The target is translation initiation factor 2 subunit beta, from Archaea.

Target sequence: MATSEGFMSYDELLERGYSLLPKRRKRSQGERFVLPSFEVSKVGKKVYIHNFKEVADLLNRDPPVLLRFILREIALPGVYENGVAVIHGEVSPQTLNKLLERFFNEYVKCPVCNAPDTFLVKEKKFMYIKCMACGAVSPVKPF

Starting nanobody, numbered sequentially along the chain: DVQLQASGGGSVQAGGSLRLSCVASQNLTDNNLLGWYRQVPGSQRERVALIMNDETDYAGSVEGRFTISRDNAKNSIYLQMNNLKPEDSAVYYCRALIGGEYWGQGTQVTVSS

Modelled complex:
Amino acid sequence: MATSEGFMSYDELLERGYSLLPKRRKRSQGERFVLPSFEVSKVGKKVYIHNFKEVADLLNRDPPVLLRFILREIALPGVYENGVAVIHGEVSPQTLNKLLERFFNEYVKCPVCNAPDTFLVKEKKFMYIKCMACGAVSPVKPF
Amino acid sequence: DVQLQASGGGSVQAGGSLRLSCVASQNLTDNNLLGWYRQVPGSQRERVALIMNDETDYAGSVEGRFTISRDNAKNSIYLQMNNLKPEDSAVYYCRALIGGEYWGQGTQVTVSS
Repeated sequence: MATSEGFMSYDELLERGYSLLPKRRKRSQGERFVLPSFEVSKVGKKVYIHNFKEVADLLNRDPPVLLRFILREIALPGVYENGVAVIHGEVSPQTLNKLLERFFNEYVKCPVCNAPDTFLVKEKKFMYIKCMACGAVSPVKPF
Repeated sequence: DVQLQASGGGSVQAGGSLRLSCVASQNLTDNNLLGWYRQVPGSQRERVALIMNDETDYAGSVEGRFTISRDNAKNSIYLQMNNLKPEDSAVYYCRALIGGEYWGQGTQVTVSS
């Protein structure tokens, strides 16, 4: 079973053990996490997010997962290609950045210790956050 | 720290039934993700059934035969296993996500042909 983009599959964790989790550096105590803003441009009826991969990487999430959340929330089609998200429709940069903040708070930040060093696990129709800082496992609403 | 105590395993002939129970040492709420898994020596542990809120999910090999349920008042998770097959023989583990991930010690199910 291949890992979903930005999701950790629980089936893969069962097969290969937790030692195969992405080896991203935990933030040291005292290191401040700053959520960046999307770099957005509008060309015709399309909206481009140019730093999409960079933002997703900072959150330890695969770009298609972040885009899926955004597209559901705005009810517009879109695609991810080569580091750029392309939304087929009108949406303001302010709306996109509010959605990014909401994604961070609901799906990235650990609700127990507030650390951003987490990954999102999907297990069938269920979804949860696993925190690398405090070890908490917190169910979230699937998307 | 949460402890899960699994019980209800045993030996049964093919076609028979067993009911597994798992008691948690702290209160369960509907938002906890609970489940049953099973393992045969030398193989990977496999998911059997999950429940959170009113939603359930079953492995294809057990769907229609097994039923997961919960009783929050008794801090308990159940697996009703009907029409058992020799292929269902395994150690069954309960699992709970209650602020952390916890596993029971397992209960053996053996199904004779």

All structures and changes in binding described here come from a computer model that judges predicted interfaces, and none is measured.

## Variant 1

What does Glu55→Asp + Leu97→Ala + Gly100→Tyr do to the starting nanobody?

Predicted affinity falls. The substitutions shorten an acidic side chain in CDR2, trim a hydrophobic one in CDR3 and add a ring nearby. Neither design can be placed reliably on the target, so contacts cannot explain the result. The starting design remains the parent, the best design so far and the base for the next variant.

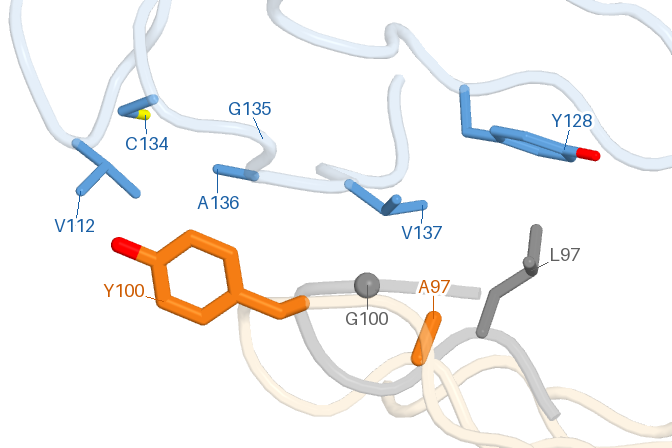
Gly100→Tyr and Leu97→Ala are shown with target Val112, Tyr128 and Cys134 to Val137, with old side chains in gray, new ones in orange and target residues in blue. In every panel, a dashed line is a polar contact in that particular model; some don't hold up in repeat predictions, and the text doesn't count them.

## Variant 2

How does the nanobody fare with Leu33→Ile + Leu50→Phe?

It loses predicted affinity. Isoleucine moves a branch closer to the CDR1 backbone, and phenylalanine adds aromatic bulk to CDR2. With the binding position uncertain before and after, neither can be singled out, and the parent stays.

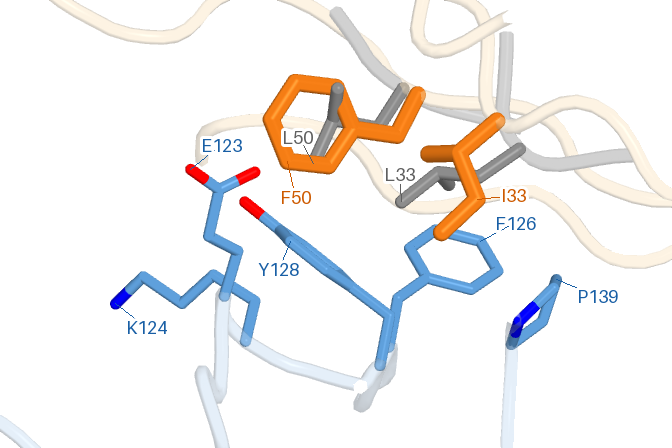
Leu33→Ile and Leu50→Phe appear with target Glu123, Lys124, Phe126, Tyr128 and Pro139.

## Variant 3

What follows from Thr56→Asp + Leu97→Ile?

The result is a fall in predicted affinity. CDR2 gains a negative charge, while the CDR3 side chain changes shape and stays hydrophobic. There are no dependable contacts to compare, and both substitutions are dropped.

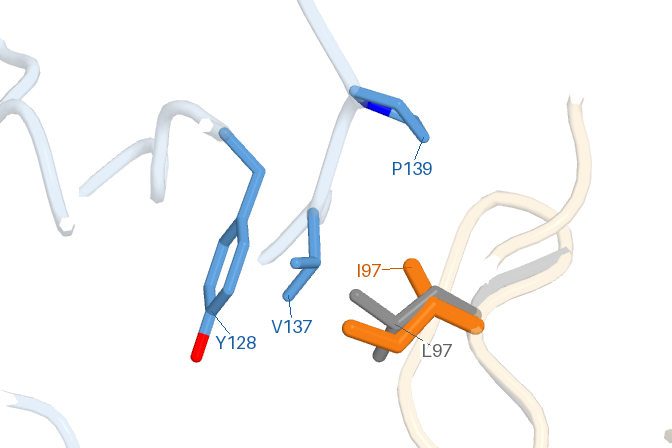
Leu97→Ile is shown with target Tyr128, Val137 and Pro139.

## Variant 4

What is the effect of Leu97→Met alone?

Predicted affinity falls. Methionine offers CDR3 a longer, more flexible hydrophobic side chain, but the model still finds no convincing arrangement of the two proteins. The cause is unclear, and this parent keeps its leucine.

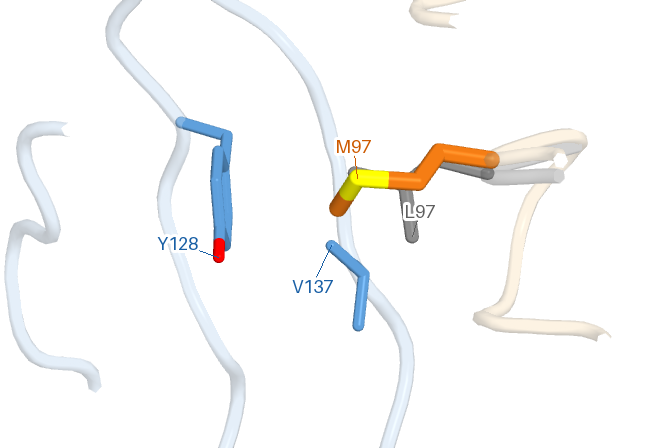
Leu97→Met is drawn with target Tyr128 and Val137.

## Variant 5

Which way does Asp57→Glu + Gly99→Tyr move the prediction?

Predicted affinity goes down. The CDR2 acid grows longer, and a flexible CDR3 glycine gives way to a large ring. The complex is too uncertain to reveal why this is unfavorable, and neither substitution is kept.

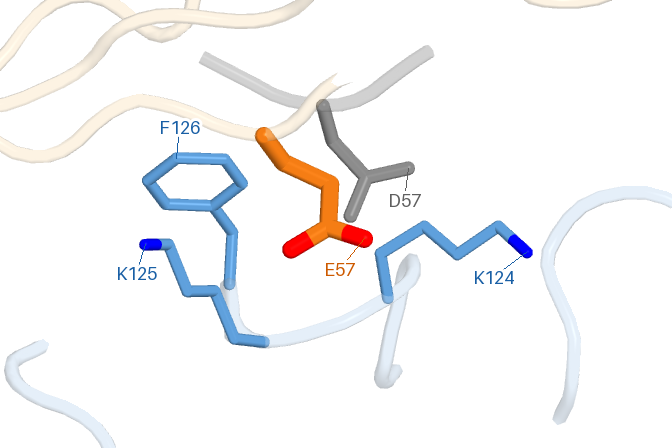
Asp57→Glu appears with target Lys124, Lys125 and Phe126.

## Variant 6

What happens with Asn31→Leu + Arg95→Asp + Leu97→Val?

Together they lower predicted affinity. CDR1 becomes more hydrophobic, while CDR3 has one charge reversed and one side chain shortened. Without a trustworthy placement, the loss cannot be traced to any of them. The parent is unchanged.

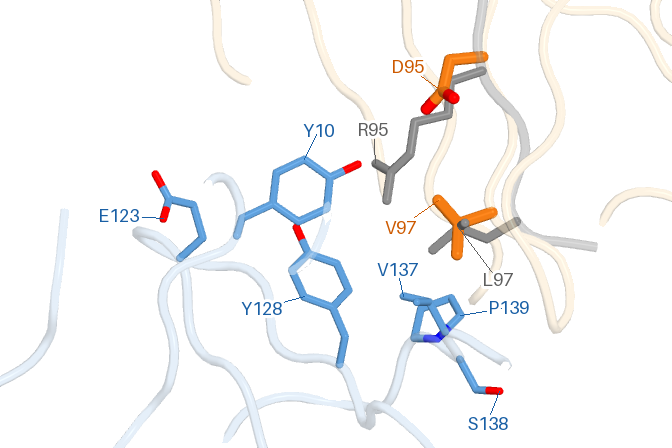
Leu97→Val and Arg95→Asp are shown with target Tyr10, Glu123, Tyr128 and Val137 to Pro139.

## Variant 7

How does Glu101→Met compare with the parent?

Its predicted affinity is lower. Methionine is similar in length to this CDR3 glutamate but lacks its charge and strong hydrogen-bond acceptors. Those may matter here, though no reliable contacts are available to show it. Glu101 stays.

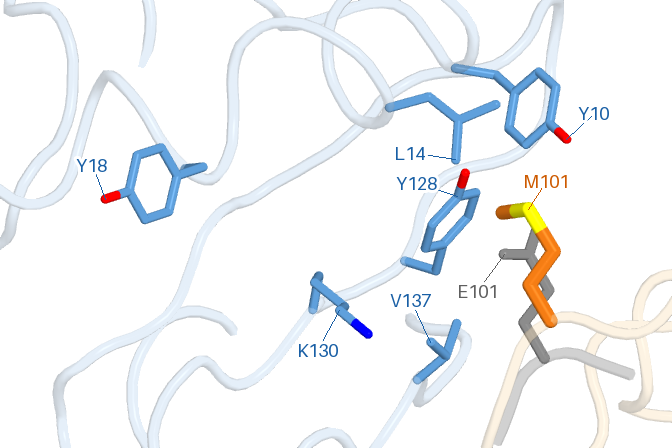
Glu101→Met is drawn with target Tyr10, Leu14, Tyr18, Tyr128, Lys130 and Val137.

## Variant 8

What does Met52→Asn do?

Predicted affinity rises. Where the parent has no settled position, this variant takes up a defined one, with Asn52 of CDR2 resting against Phe126 on a target strand. A shorter, polar side chain may leave more room for that ring or favor a suitable CDR2 shape. The gain belongs to this one substitution, although its mechanism is an inference. The variant becomes the parent.

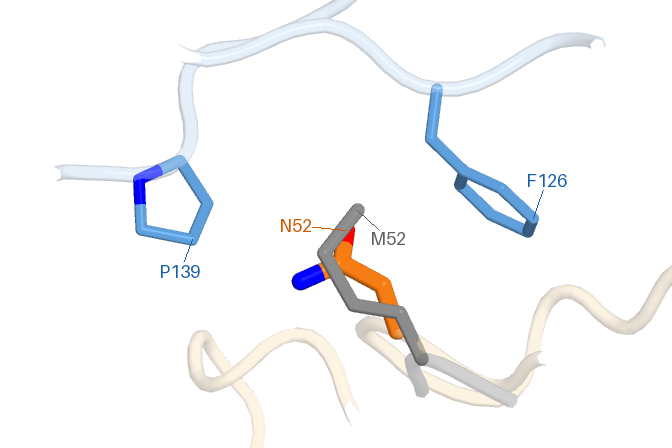
Met52→Asn is shown with target Phe126 and Pro139.

## Variant 9

What comes of Asp30→Asn + Leu33→Pro + Leu97→Met?

The combination raises predicted affinity. In CDR1, position 30 has no consistent target contact in either form. Leu33 lies against target Phe126 and Tyr128, whereas Pro33 meets Tyr128 and Pro139. In CDR3, Met97 keeps leucine's contacts with target Tyr128 and Val137 and also reaches Tyr10, on a helix. Meanwhile, the nanobody's Arg95 loses its hydrogen bond to target Tyr128.

Proline may steady CDR1, and methionine's reach may help bridge the target's strands and helix, but no substitution can take the credit alone. Leu97→Met is unfavorable in the starting design, so any benefit from it probably depends on its surroundings. All three are carried forward.

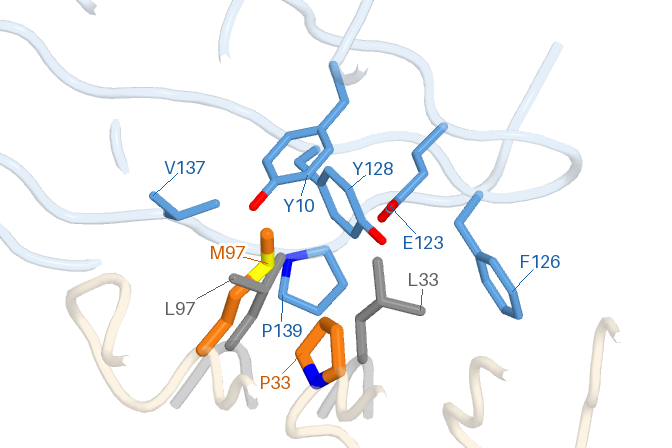
Leu97→Met and Leu33→Pro appear with target Tyr10, Glu123, Phe126, Tyr128, Val137 and Pro139.

## Variant 10

How does the new parent respond to Glu55→Val?

Predicted affinity falls sharply. In the parent, this CDR2 glutamate forms a salt bridge with target Lys125 and lies alongside Phe126. With valine, the model can no longer place the nanobody reliably. A short, branched hydrocarbon cannot pair with lysine, which suggests that glutamate's charge or reach matters beside this basic loop. Glu55 is retained.

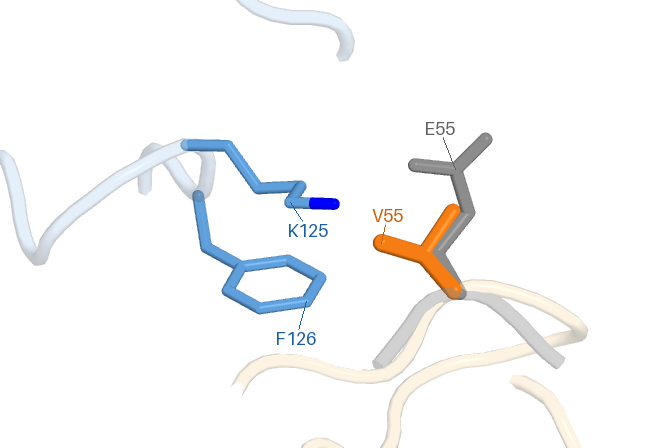
Glu55→Val, laid onto the parent's pose, is shown with target Lys125 and Phe126.

## Variant 11

What is the outcome of Gly99→Gln + Gly100→Tyr?

Predicted affinity rises. At the tip of this change in CDR3, Gln99 preserves glycine's backbone-to-backbone hydrogen bond with target Val137 and adds contact with Val112. Gly100 only grazes target Gly135, Ala136 and Val137, whereas Tyr100 settles against Gly135 and Ala136.

Such small target residues leave a surface that a flat ring can plausibly cover, though this variant alone cannot separate the two substitutions. Tyr100 also appears in variant 1, with different partners and a parent lacking a defined position, and brings no overall gain there. This time both substitutions pass into the new parent.

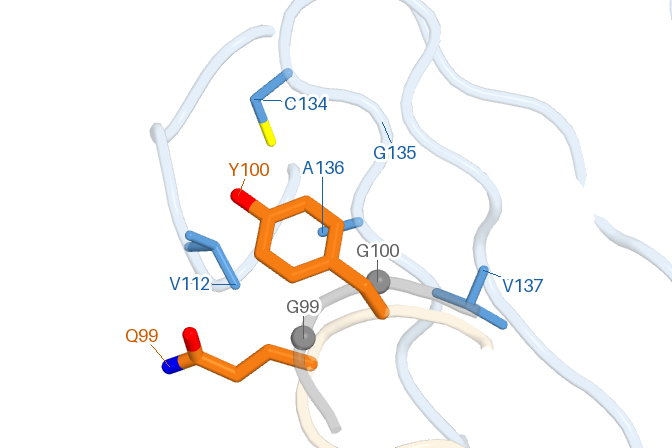
Gly100→Tyr and Gly99→Gln are drawn with target Val112 and Cys134 to Val137.

## Variant 12

What does Asn31→Pro + Ile51→Leu + Tyr100→His do?

There is a large fall in predicted affinity, and the placement becomes uncertain. In the parent, Asn31 of CDR1 just brushes target Pro139, Ile51 of CDR2 just brushes Phe126, and Tyr100 covers Gly135 and Ala136. Histidine's smaller, more polar ring may cover that patch poorly, but the other substitutions could instead disturb the loops. None is kept.

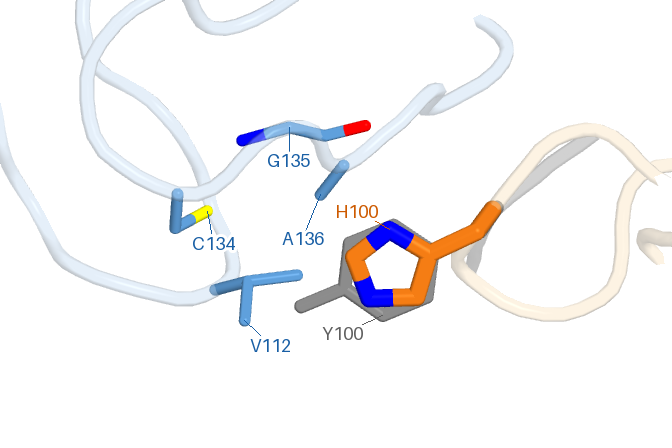
Tyr100→His is shown with target Val112, Cys134, Gly135 and Ala136.

## Variant 13

What about Thr56→Leu + Tyr100→Val?

Predicted affinity drops steeply. The parent's Thr56, in CDR2, has a backbone hydrogen bond to target Lys125, and its Tyr100 lies over Gly135 and Ala136. The variant has no dependable binding position. Leucine could in principle keep a backbone bond but may alter the local shape, while valine lacks a ring's broad face. Either could be responsible, and the parent stands.

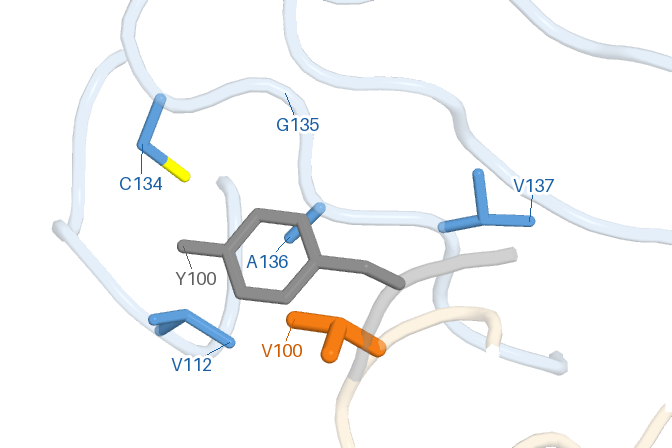
Tyr100→Val appears with target Val112 and Cys134 to Val137.

## Variant 14

How does Leu50→Met + Glu55→Arg + Asp57→Glu fare?

Predicted affinity falls a long way, and the model loses confidence in the complex. All three positions are in CDR2. In the parent, Leu50 contacts target Glu123, Lys124 and Phe126, and Asp57 sits against Lys124 and Lys125. Glu55 still meets Phe126, though its earlier salt bridge is absent in this parent. Arginine near a pair of lysines could cause repulsion, but the other substitutions may also spoil the fit. All are discarded.

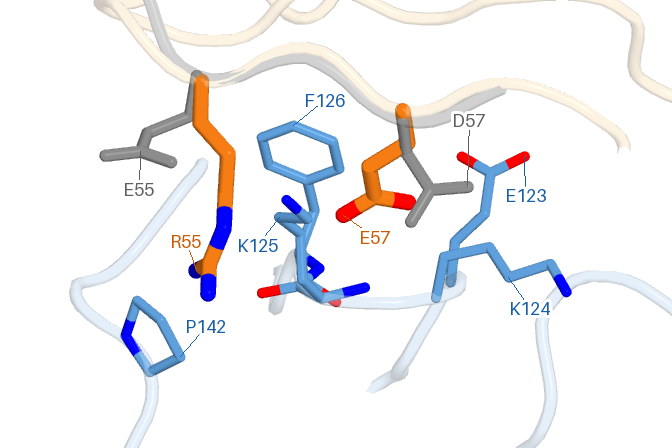
Asp57→Glu and Glu55→Arg, laid onto the parent's pose, are shown with target Glu123 to Phe126 and Pro142.

## Variant 15

What is the effect of Gln99→Gly + Tyr100→Phe?

Predicted affinity stays about the same. Gly99 gives up the contact with target Val112 but keeps the backbone hydrogen bond to Val137, and Phe100 covers Gly135 and Ala136 as tyrosine does. This suggests that the gain in variant 11 owes more to the ring than to glutamine. The parent is retained.

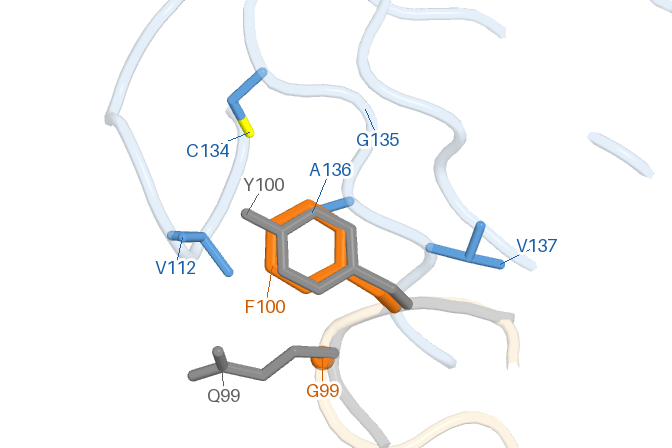
Tyr100→Phe and Gln99→Gly are drawn with target Val112 and Cys134 to Val137.

## Variant 16

What does Tyr100→Phe do on its own?

It leaves predicted affinity essentially level. Both rings rest on target Gly135 and Ala136, so tyrosine's hydroxyl appears dispensable. This variant differs from variant 15 only at position 99, and their similar outcomes imply that the glutamine side chain adds little. The parent keeps Tyr100.

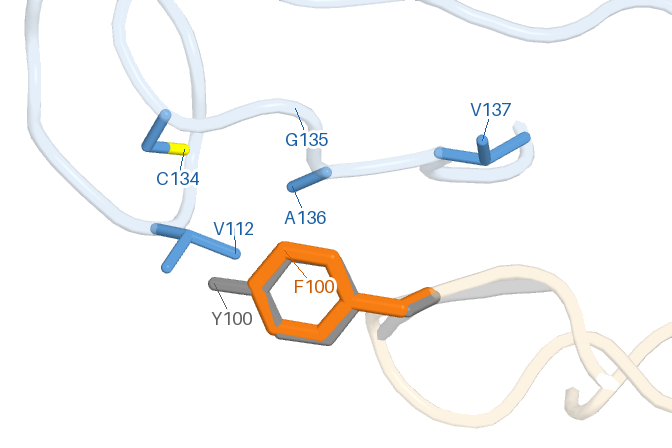
Tyr100→Phe is shown with target Val112 and Cys134 to Val137.

## Variant 17

What follows from Ile51→Leu + Glu55→Tyr + Asp57→Glu?

Predicted affinity falls heavily. In the parent, Ile51 lightly touches target Phe126, Glu55 lies against that ring, and Asp57 meets Lys124 and Lys125. The variant cannot be positioned with confidence. Like valine and arginine, tyrosine removes the negative charge at position 55, which may be the common problem. However, Ile51→Leu and Asp57→Glu each appear in other unfavorable combinations, so the cause remains open. The parent stays.

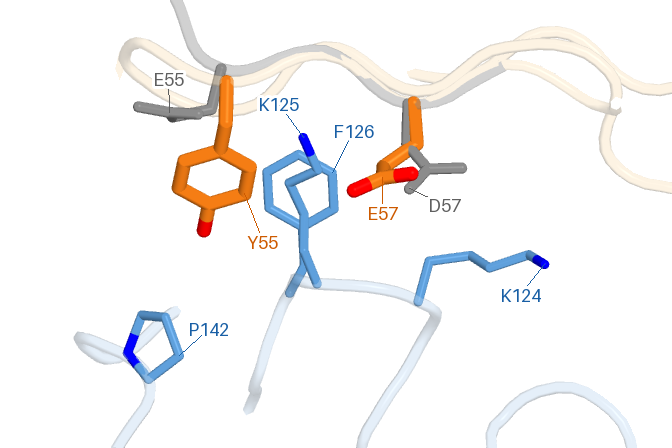
Asp57→Glu and Glu55→Tyr, laid onto the parent's pose, appear with target Lys124, Lys125, Phe126 and Pro142.

## The best design

The best design overall is variant 11, which carries Asp30→Asn + Leu33→Pro + Met52→Asn + Leu97→Met + Gly99→Gln + Gly100→Tyr. Its predicted affinity is far above that of the starting nanobody, and its interface is modelled with moderate confidence.

Final sequence: DVQLQASGGGSVQAGGSLRLSCVASQNLTNNNPLGWYRQVPGSQRERVALINNDETDYAGSVEGRFTISRDNAKNSIYLQMNNLKPEDSAVYYCRAMIQYEYWGQGTQVTVSS

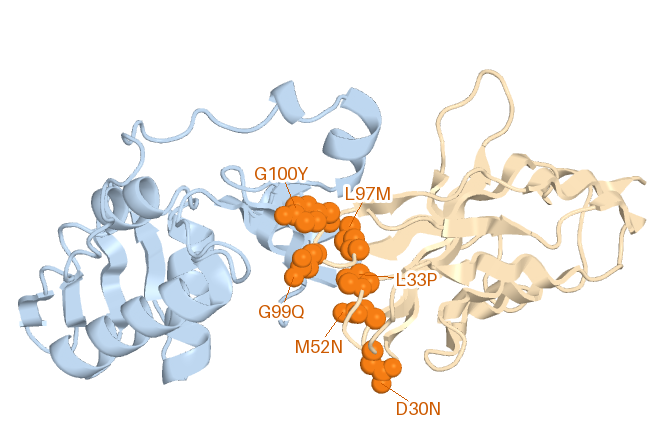
The whole final complex is shown with the target in pale blue, the nanobody in pale orange and the side chains that differ from the start as orange spheres.

## What this target wants

Around target Lys124, Lys125 and Phe126, the predictions favor a CDR2 with small, polar Asn52 and acidic Glu55, the two positions there tested singly. Leu50, Asp57 and the backbone bond at Thr56 complete that surface.

Along the target's strands, they favor a six-membered aromatic ring, tyrosine or phenylalanine, at nanobody position 100 over Gly135 and Ala136. Position 99 bonds to target Val137 through its backbone and accepts glycine or glutamine. Pro33 and Met97, favored as part of a combination, supply nonpolar contact around target Tyr128.

The modelled interface also draws on unchanged residues. Nanobody Arg95 and Glu101 hydrogen-bond to target Tyr10, and Arg95 pairs with Glu123. In the framework, Arg47 forms salt bridges with target Asp11 and Glu123 despite the nearby like charge of Lys124. Aromatic Tyr37 and Trp103 meet target Leu14, and Gln44 hydrogen-bonds to Glu15. These framework positions are untested.

The predictions argue against replacing the nanobody's Glu55 or Glu101 with a hydrophobic residue. Less certainly, because the evidence comes from combinations, they disfavor histidine or valine at position 100, leucine at 51 and a longer acid at 57.